Researcher: How does a nanobody grip a surface where charged side chains, small hydrophobic groups and exposed backbone lie side by side? Every polar group it covers gives up water and needs a new partner. Our target is an enoyl-CoA hydratase/isomerase family protein from Conexibacter sp. W3-3-2.

Target sequence: MFRQVELHPLPVVAAVNGLTIAGGLELALACDFIVASSTARIADGHATYGLFPGAGGAVRLPRRIGTARAKLLLFTGQSRTAVEMEQWGLVDVVADPDALEADVQAICAEIAQRSPVGVRRMKQVVNDQESLPVDRGLRMELDACQIHLGTEDVAEGLAAFNDHRAPKFPGR

Starting nanobody: QVQLQESGGGLVQAGGSLRLSCAASGSISSDYQLTWYRQAPGKQREWVATMYSSGKTRYASSVEGRFTLSRDNAKNTVYLQMNSLKPEDTAVYYCNLMDDYDDYWGQGTQVTVSS

A model of the two together, with the target as the first chain:
């Protein structure tokens, strides 16, 4: 279920390396961000055969690229290049085809060096604030911050800073 | 429903030039992109260059400055001009066409660069 990807406690990256349409796009939209090969093309494609995006395409696509561009893609079924989709805000990073896996792994390696509980909490706030007025979102953010300040990861981060070393977060 | 034919390969001395062609026929969308790949014996397939429907191009760092893509829309043909060829460019070169519905592959053309 694609909502399980969205609610996963860890970051989930979509790596797109070819023609990605329909359910494949809907899965990618449930991921936290999208890294695509420069040779990739992306479409919804349901309308071409009179089908309907039943796995979140009509809800999640406009949140990435705006309603007008989402309607254009949904109504026509046309594909667009990963380079165009980067300009529209769907694709977050474009990689050369032979570098796609390495570029994704480099991003994941950067994330893996961070506090796991901090990253998990950041993902929750970013996702949950979309259904809240700004003032309630900021209150939720502050509450999450207060909880995070009491973690062993924060204590390790401060110690590593004082010691001029890289932190090794215990994840608690 | 789309057929691709590569041509223009052959044997050439290091420093020489070749021009590869990829001619497309059949039911071709006006919004297609064409990519060249190459594969040397015992190696993984390697991306070489892409031409988007807009006419914009991208090149692998190993060939940038030496290889140039161009297109003849009347003939549905994309050309790869390969200059300053090196023995490392020896491979079978394949074209791939991707449109709204599918992607298609040609059978490949051999390029051999002798030292």
């Amino acid at each position: 279920m694609f909502r399980q990807v969205e609610l996963h406690p860890l970051p989930v990256v979509a790596a797109v390396n070819g023609l990605t349409i329909a359910g494949g796009l809907e899965l990618a939209l449930a991921c936290d961000f999208i890294v695509a090969s420069s040779t990739a093309r992306i479409a919804d494609g349901h309308a071409t055969y009179g089908l309907f995006p039943g796995a979140g395409g009509a809800v999640r696509l406009p949140r990435r690229i705006g309603t007008a561009r989402a309607k254009l893609l949904l109504f026509t079924g046309q594909s667009r290049t990963a380079v165009e989709m980067e300009q529209w805000g769907l694709v977050d990073v474009v990689a050369d085809p032979d570098a796609l896996e390495a570029d994704v792994q480099a991003i994941c390696a950067e994330i893996a060096q961070r506090s796991p509980v901090g990253v998990r909490r950041m993902k929750q706030v970013v996702n949950d604030q979309e259904s809240l007025p700004v003032d309630r979102g900021l209150r939720m953010e502050l509450d999450a911050c207060q909880i995070h300040l009491g973690t062993e990861d924060v204590a390790e981060g401060l110690a590593a800073f004082n010691d001029h070393r890289a932190p090794k977060f215990p994840g608690r | 429903q789309v057929q691709l034919q590569e041509s223009g390969g052959g044997l050439v001395q290091a420093g020489g030039s070749l021009r590869l062609s990829c001619a497309a026929s059949g039911s071709i969308s006006s919004d297609y992109q064409l990519t060249w790949y190459r594969q040397a014996p015992g190696k993984q397939r390697e991306w070489v260059a892409t031409m988007y429907s807009s006419g914009k191009t991208r090149y692998a760092s190993s060939v940038e400055g030496r290889f140039t893509l161009s297109r003849d829309n009347a003939k549905n043909t994309v050309y790869l001009q390969m200059n300053s060829l090196k023995p490392e460019d020896t491979a079978v070169y394949y074209c791939n066409l991707m449109d709204d519905y599918d992607d298609y592959w040609g059978q490949g053309t051999q390029v051999t660069v002798s030292s």

Modeller: All the structures and binding effects here are computed, not measured. Numbering runs sequentially along each chain, without an antibody scheme. Edits are always to the binder, and each trial is compared with the best design so far, the parent sequence.

Researcher: The first trial pairs Asp99Glu with Asp103Glu in CDR3. Asp99 grazes target Leu19, Arg41 and Ser79, while Asp103 has no steady contact. What's the predicted binding outcome?

Modeller: An improvement, so both edits enter the parent sequence. Glu99 has no steady contact and Glu103 only brushes target Leu19, but their neighbours shift. Binder Tyr101 gains packing on target Ile21 and Ala43. Binder Asp100 trades its salt bridge to target Arg41 and its side-chain hydrogen bonds to Ser79 for a bond from its own backbone to Ser79. The loop may sit better, though neither edit can be credited alone.

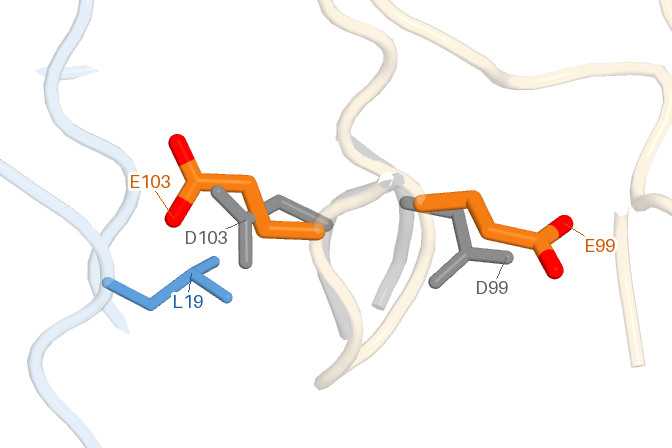
Asp99Glu and Asp103Glu near target Leu19, with old side chains gray, new ones orange and target residues blue. The close-ups each come from a single predicted structure, whose polar contacts are dashed; some don't hold up in repeat predictions, and the text doesn't count them.

Researcher: Asp31 in CDR1 makes only slight contact with target Arg41. Would you classify Asp31Asn as affinity-enhancing, affinity-reducing or neutral?

Modeller: Neutral, by prediction, and the parent sequence stands. Asn31 hydrogen-bonds to target Arg41 through both backbone and side chain, and to the backbone of Ser79. Those bonds may merely repay the cost of displacing water.

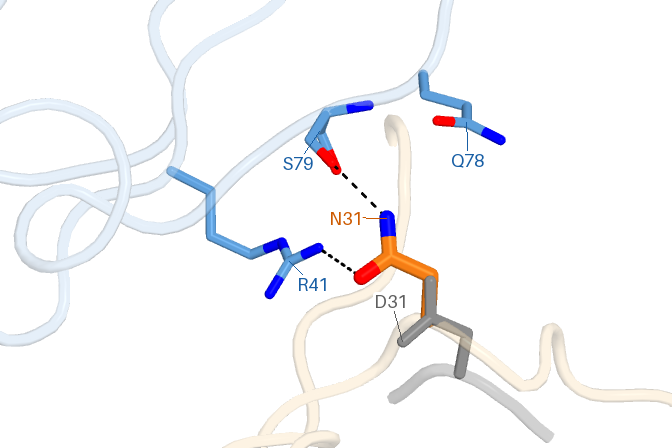
Asp31Asn with target Arg41, Gln78 and Ser79.

Researcher: Asp100 bonds to target Ser79 through its backbone. What happens to binding with Asp100Tyr?

Modeller: Predicted binding stays put, so Asp100 remains. Tyrosine keeps the same bond, which needs no particular side chain, and its ring finds no new partner.

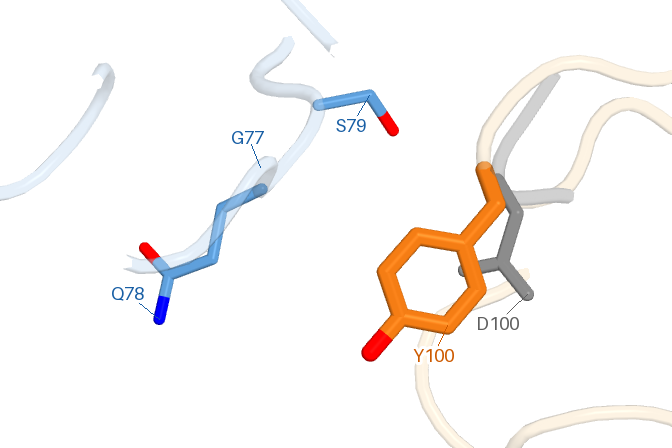
Asp100Tyr with target Gly77, Gln78 and Ser79.

Researcher: Take Tyr101Ala with Glu103Asp. Tyr101 packs against target Ile21, Ala43, Gly45, Thr48 and Tyr49, and hydrogen-bonds to Thr48 and the Gly77 backbone. Glu103 brushes target Leu19. Up, down or flat?

Modeller: Far down in the prediction, and neither edit is kept. The binder adopts a different pose, with Ala101 grazing target Arg120 and Asp103 forming a salt bridge to Arg121. Since the starting design already had Asp103, losing the ring and hydroxyl is the likelier cause.

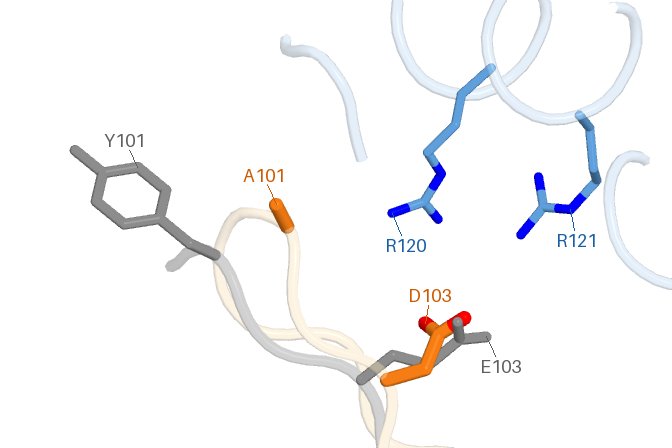
Tyr101Ala and Glu103Asp near target Arg120 and Arg121, with the old binder laid onto the new pose.

Researcher: Tyr52 in CDR2 packs on target Thr81 and Val83 and bonds to the Ser38 backbone. Tyr101 has the contacts just described. Any penalty or bonus from Tyr52Lys with Tyr101Asp?

Modeller: A large predicted penalty, so the parent sequence is unchanged. No reliable pose emerges from which to read contacts. Both edits put a charge where an aromatic ring covered the target, which is plausibly costly, but their shares cannot be separated.

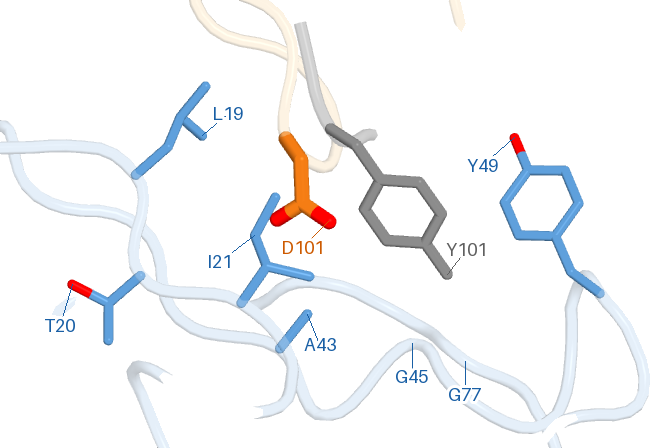
Tyr101Asp near target Leu19, Ile21, Tyr49 and Gly77, with the variant laid onto the earlier design's pose.

Researcher: Tyr52 again starts against target Ser38, Thr81 and Val83, and Asp102 in CDR3 skims target Leu19. What's the outcome of Tyr52Arg with Asp102Trp?

Modeller: A large reduction in predicted binding, and both are dropped. Arg52 keeps the Ser38 bond and Thr81 packing but misses Val83. Trp102 only skims target Leu19 and Tyr49, and binder Asp100 loses its bond to target Ser79. Poorer packing at 52 or a loop disturbed by the bulky tryptophan could each contribute.

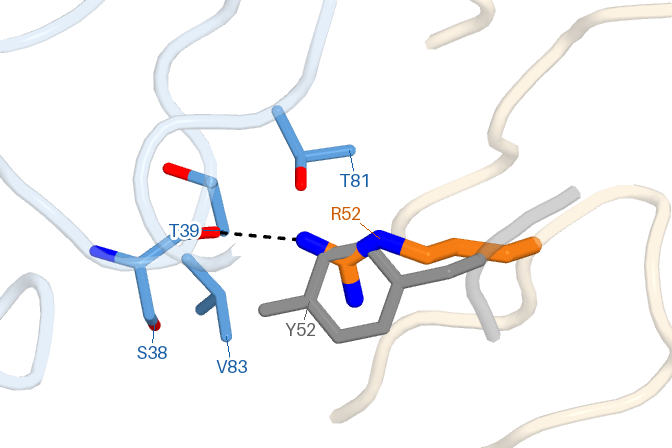
Tyr52Arg with target Ser38, Thr39, Thr81 and Val83.

Researcher: Gln33 in CDR1 hydrogen-bonds to target Arg41 and the Thr39 backbone, and also packs on Arg41. How do you classify Gln33Met?

Modeller: Affinity-enhancing in the model, and Met33 joins the parent sequence. It gives up both hydrogen bonds and packs on target Thr39 and Arg41. Binder Asp31 gains a backbone bond to Arg41, although it also approaches the like charge of target Glu84. Threonine and arginine both offer nonpolar carbon surface, which a flexible methionine probably covers at less cost than a polar amide.

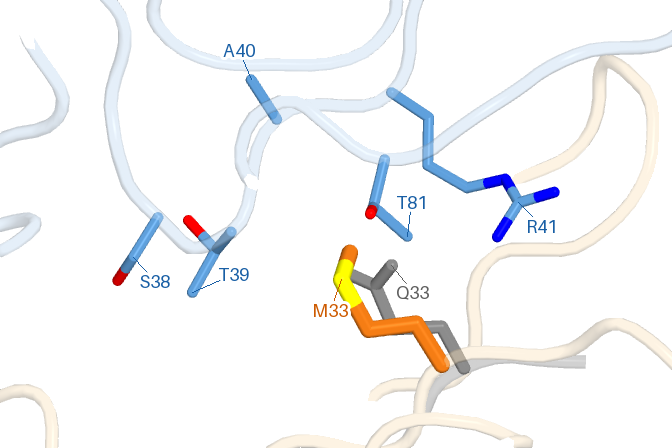
Gln33Met with target Thr39, Arg41 and Thr81.

Researcher: Tyr32 in CDR1 lightly touches target Arg41, and Asp100 has its backbone bond to target Ser79. What happens with Tyr32Phe and Asp100Gly?

Modeller: Binding is expected to stay put, and neither is adopted. Both positions keep their contacts. Binder Asp31 no longer sits close to target Glu84, while binder Met98 and Tyr101 lose packing on target Gly18 and Ala43, respectively. The hydroxyl at 32 and the carboxylate at 100 appear dispensable.

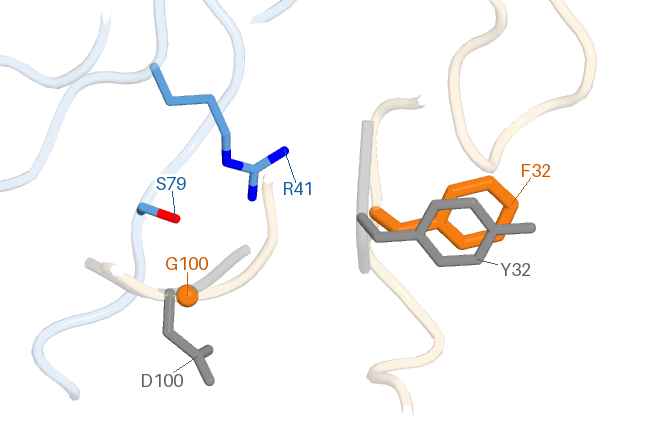
Asp100Gly and Tyr32Phe with target Arg41 and Ser79.

Researcher: Thr35 in CDR1 grazes target Thr39, while Tyr101 lies against target Ile21, Ala43, Gly45, Thr48 and Tyr49 and bonds to Thr48 and Gly77. Up, down or flat after Thr35His with Tyr101Glu?

Modeller: Sharply down, as computed, so both are discarded. His35 and binder Trp47 now pack on target Thr39, but Trp47 loses its backbone bond to target Asp98. Glu101 retains only the Ile21 packing. A carboxylate seems a poor substitute for the ring, though His35 may share the blame.

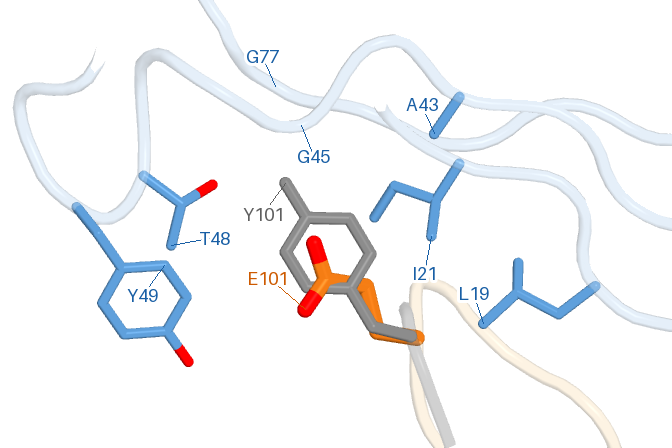
Tyr101Glu with target Ile21, Ala43, Thr48, Tyr49 and Gly77.

Researcher: Tyr32 still just brushes target Arg41. Any penalty or bonus from Tyr32Glu?

Modeller: Neither is predicted, and Tyr32 stays. Glu32 makes no steady contact with the target. Placing an acid near an arginine does not guarantee a salt bridge.

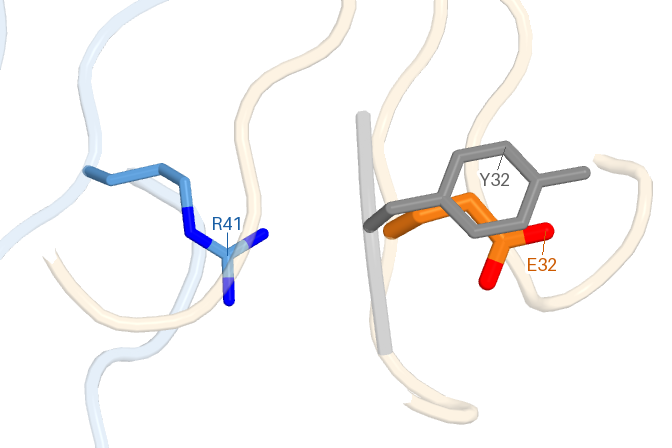
Tyr32Glu near target Arg41.

Researcher: Asp31 now has a backbone bond and a salt bridge to target Arg41, and lies near target Glu84. Met98 in CDR3 packs on target Gly18 and Arg41. What's the outcome of Asp31Asn with Met98Arg?

Modeller: A predicted improvement, and both enter the parent sequence. Asn31 keeps the backbone bond and hydrogen-bonds to both Arg41 and Glu84, while Arg98 bonds to the target's Thr39 backbone. Binder Tyr101 gains packing on target Leu19 and loses it on Ala43, Gly45 and Tyr49.

An amide can donate and accept hydrogen bonds, which should suit a spot between opposite charges. Asn31 alone was neutral earlier, but that was before Met33, when no like-charge approach to Glu84 was apparent. The gain could come from either edit or both.

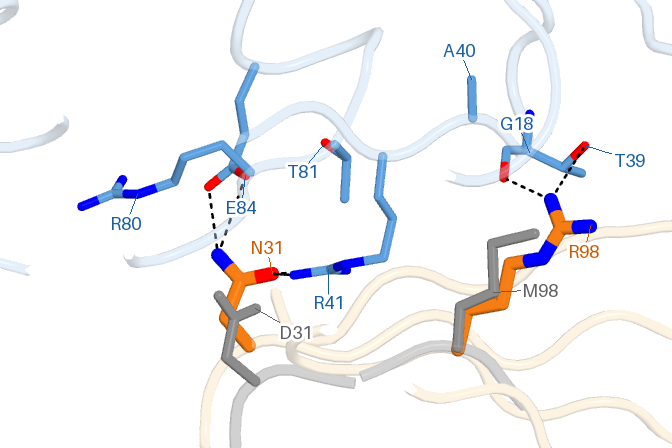
Asp31Asn and Met98Arg with target Thr39, Arg41 and Glu84.

Researcher: Tyr101 now packs on target Leu19, Ile21, Thr48 and Ser79, still bonding to Thr48 and the Gly77 backbone. How do you classify Tyr101Gly?

Modeller: Strongly affinity-reducing in the prediction, so Tyr101 stays. Gly101 hardly reaches target Ser79. Binder Asp100 gains a bond to the Ser79 backbone, and binder Glu46 comes near the like charge of target Asp98. This lone edit isolates position 101: the tyrosine's packing and hydrogen bonds probably anchor CDR3, and glycine may also loosen the loop.

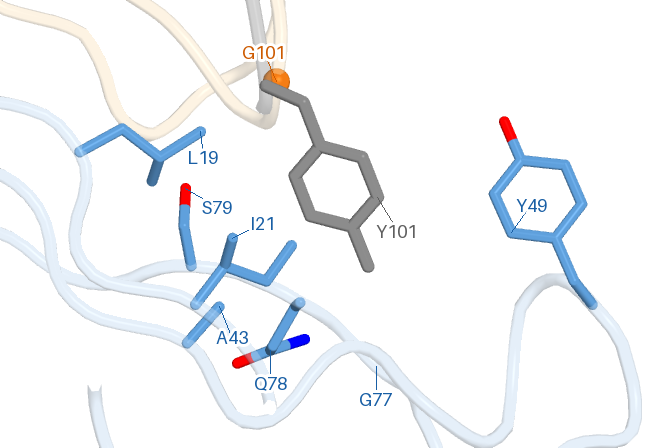
Tyr101Gly with target Leu19, Ile21, Gly77 and Ser79.

Researcher: Tyr32 grazes target Arg41, and Arg98 bonds to the target's Thr39 backbone. What happens with Tyr32Leu and Arg98Leu?

Modeller: Predicted binding decreases greatly, and neither is kept. Leu32 still grazes Arg41. Leu98 packs on target Leu19 and Arg41 and makes a backbone bond to Arg41, but the Thr39 bond is gone. Binder Asn31 also loses target Glu84, and binder Tyr101 loses Leu19. Because position 32 tolerates phenylalanine and glutamate, Arg98Leu is the stronger suspect, though it is not isolated.

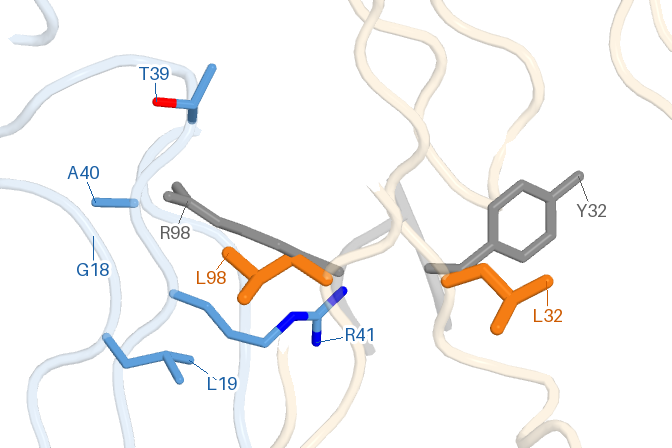
Arg98Leu and Tyr32Leu with target Leu19, Thr39 and Arg41.

Researcher: Tyr52 holds its contacts with target Ser38, Thr81 and Val83, and Asp100 its backbone bond to target Ser79. Up, down or flat after Tyr52Ala with Asp100Arg?

Modeller: Steeply down in the model, with no dependable pose, so the parent sequence stands. Alanine cannot fill the ring's space, and Arg100 might be repelled by target Arg41. Without a pose, both explanations are conjecture.

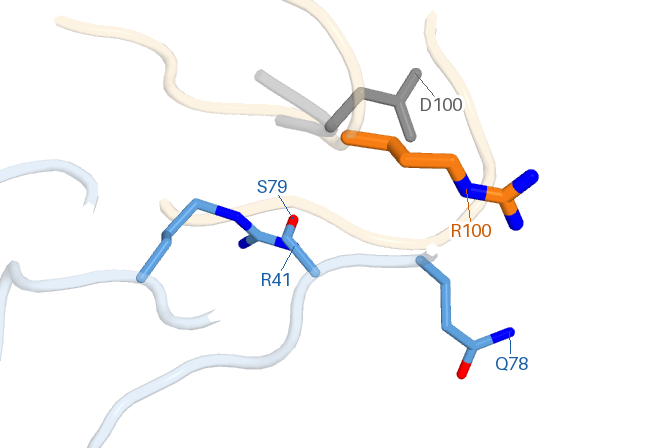
Asp100Arg near target Arg41, Gln78 and Ser79, with the variant laid onto the earlier design's pose.

Researcher: Met33 packs on target Thr39, Arg41 and Thr81, and Asp100 bonds to target Ser79 as before. Any penalty or bonus from Met33Leu with Asp100Val?

Modeller: A heavy predicted penalty, and both are dropped. Leu33 and Val100 keep those same contacts, so the contacts explain little. Elsewhere, binder Asn31 swaps target Glu84 for the Ser79 backbone and binder Tyr101 loses target Leu19, while binder Thr50 and Arg98 gain packing on target Thr39 and Leu19, respectively. Branching at either edited position may nudge the loops out of place.

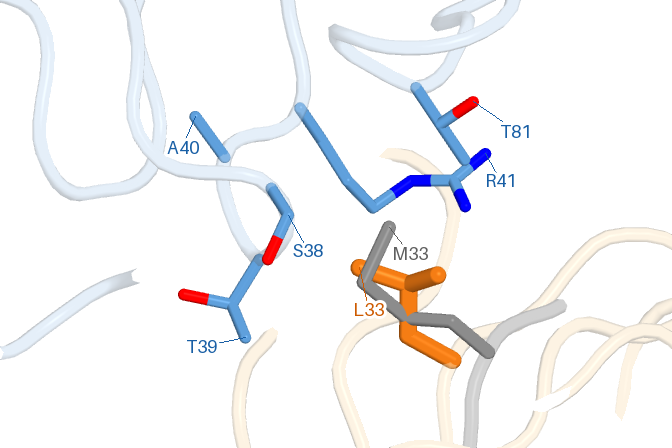
Met33Leu with target Thr39, Arg41 and Thr81.

Researcher: Arg58 in CDR2 packs on target Ser38 and forms a salt bridge with Asp96. Tyr101 contacts target Leu19, Ile21, Thr48, Gly77 and Ser79. What's the outcome of Arg58Asn with Tyr101Thr?

Modeller: A large predicted reduction, so neither is carried forward. Asn58 only brushes Ser38 and Asp96, and Thr101 packs on Leu19 alone. Binder Asp100 gains a backbone bond to target Arg41, and binder Glu46 nears target Asp98. Both replacements seem too short for the old contacts, and the salt bridge's own worth remains unresolved.

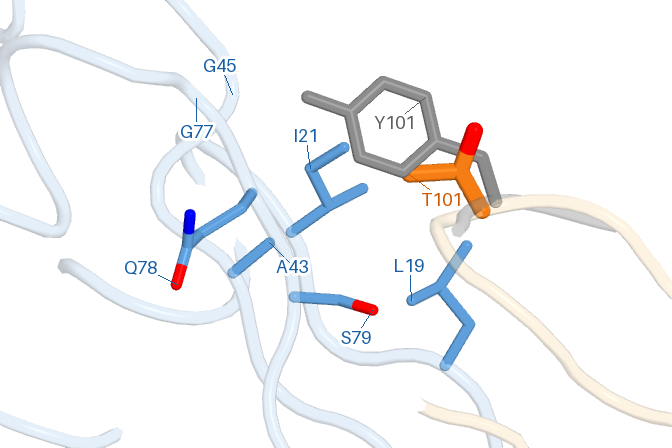
Tyr101Thr with target Leu19, Ile21, Gly77 and Ser79.

Researcher: Which design comes out best overall?

Modeller: The one carrying Asp31Asn, Gln33Met, Met98Arg, Asp99Glu and Asp103Glu. It is predicted to bind far better than the start, with a confidently modelled interface.

Final nanobody: QVQLQESGGGLVQAGGSLRLSCAASGSISSNYMLTWYRQAPGKQREWVATMYSSGKTRYASSVEGRFTLSRDNAKNTVYLQMNSLKPEDTAVYYCNLREDYDEYWGQGTQVTVSS

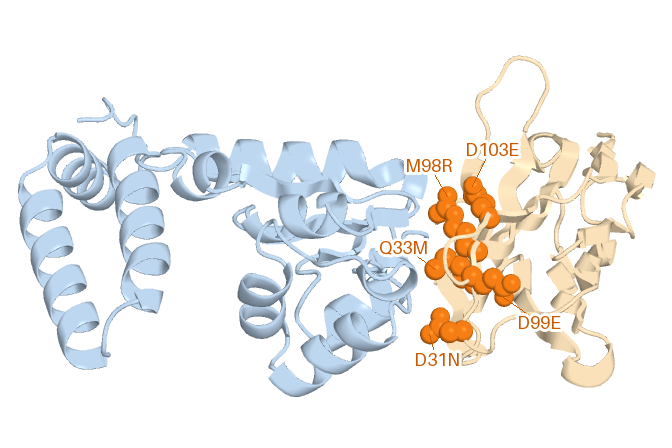
The whole final complex, with the target pale blue, the binder pale orange and side chains that differ from the start as orange spheres.

Researcher: So what does this target want from a binder?

Modeller: Most clearly, the predictions favor tyrosine at binder position 101, packing around target Leu19 and Ile21 and bonding to Thr48 and the Gly77 backbone. They favor flexible, nonpolar Met33 over target Thr39, Arg41 and Thr81. They also favor the pairing of Asn31, between target Arg41 and Glu84, with Arg98, which reaches the Thr39 backbone. Glu99 and Glu103 appear to help indirectly.

Binder Tyr52 against target Thr81 and Val83 looks worth keeping, as does Arg58 opposite target Asp96, although neither is changed alone. Framework Trp47 completes the modelled interface on target Asp96, Pro97 and Asp98.

Binder positions 32 and 100 accept some very different side chains, though the variants with leucine at 32, or valine or arginine at 100, fare badly alongside other edits. The predictions argue against small or acidic residues at 101, and more tentatively against small or basic ones at 52 and leucine at 33 or 98.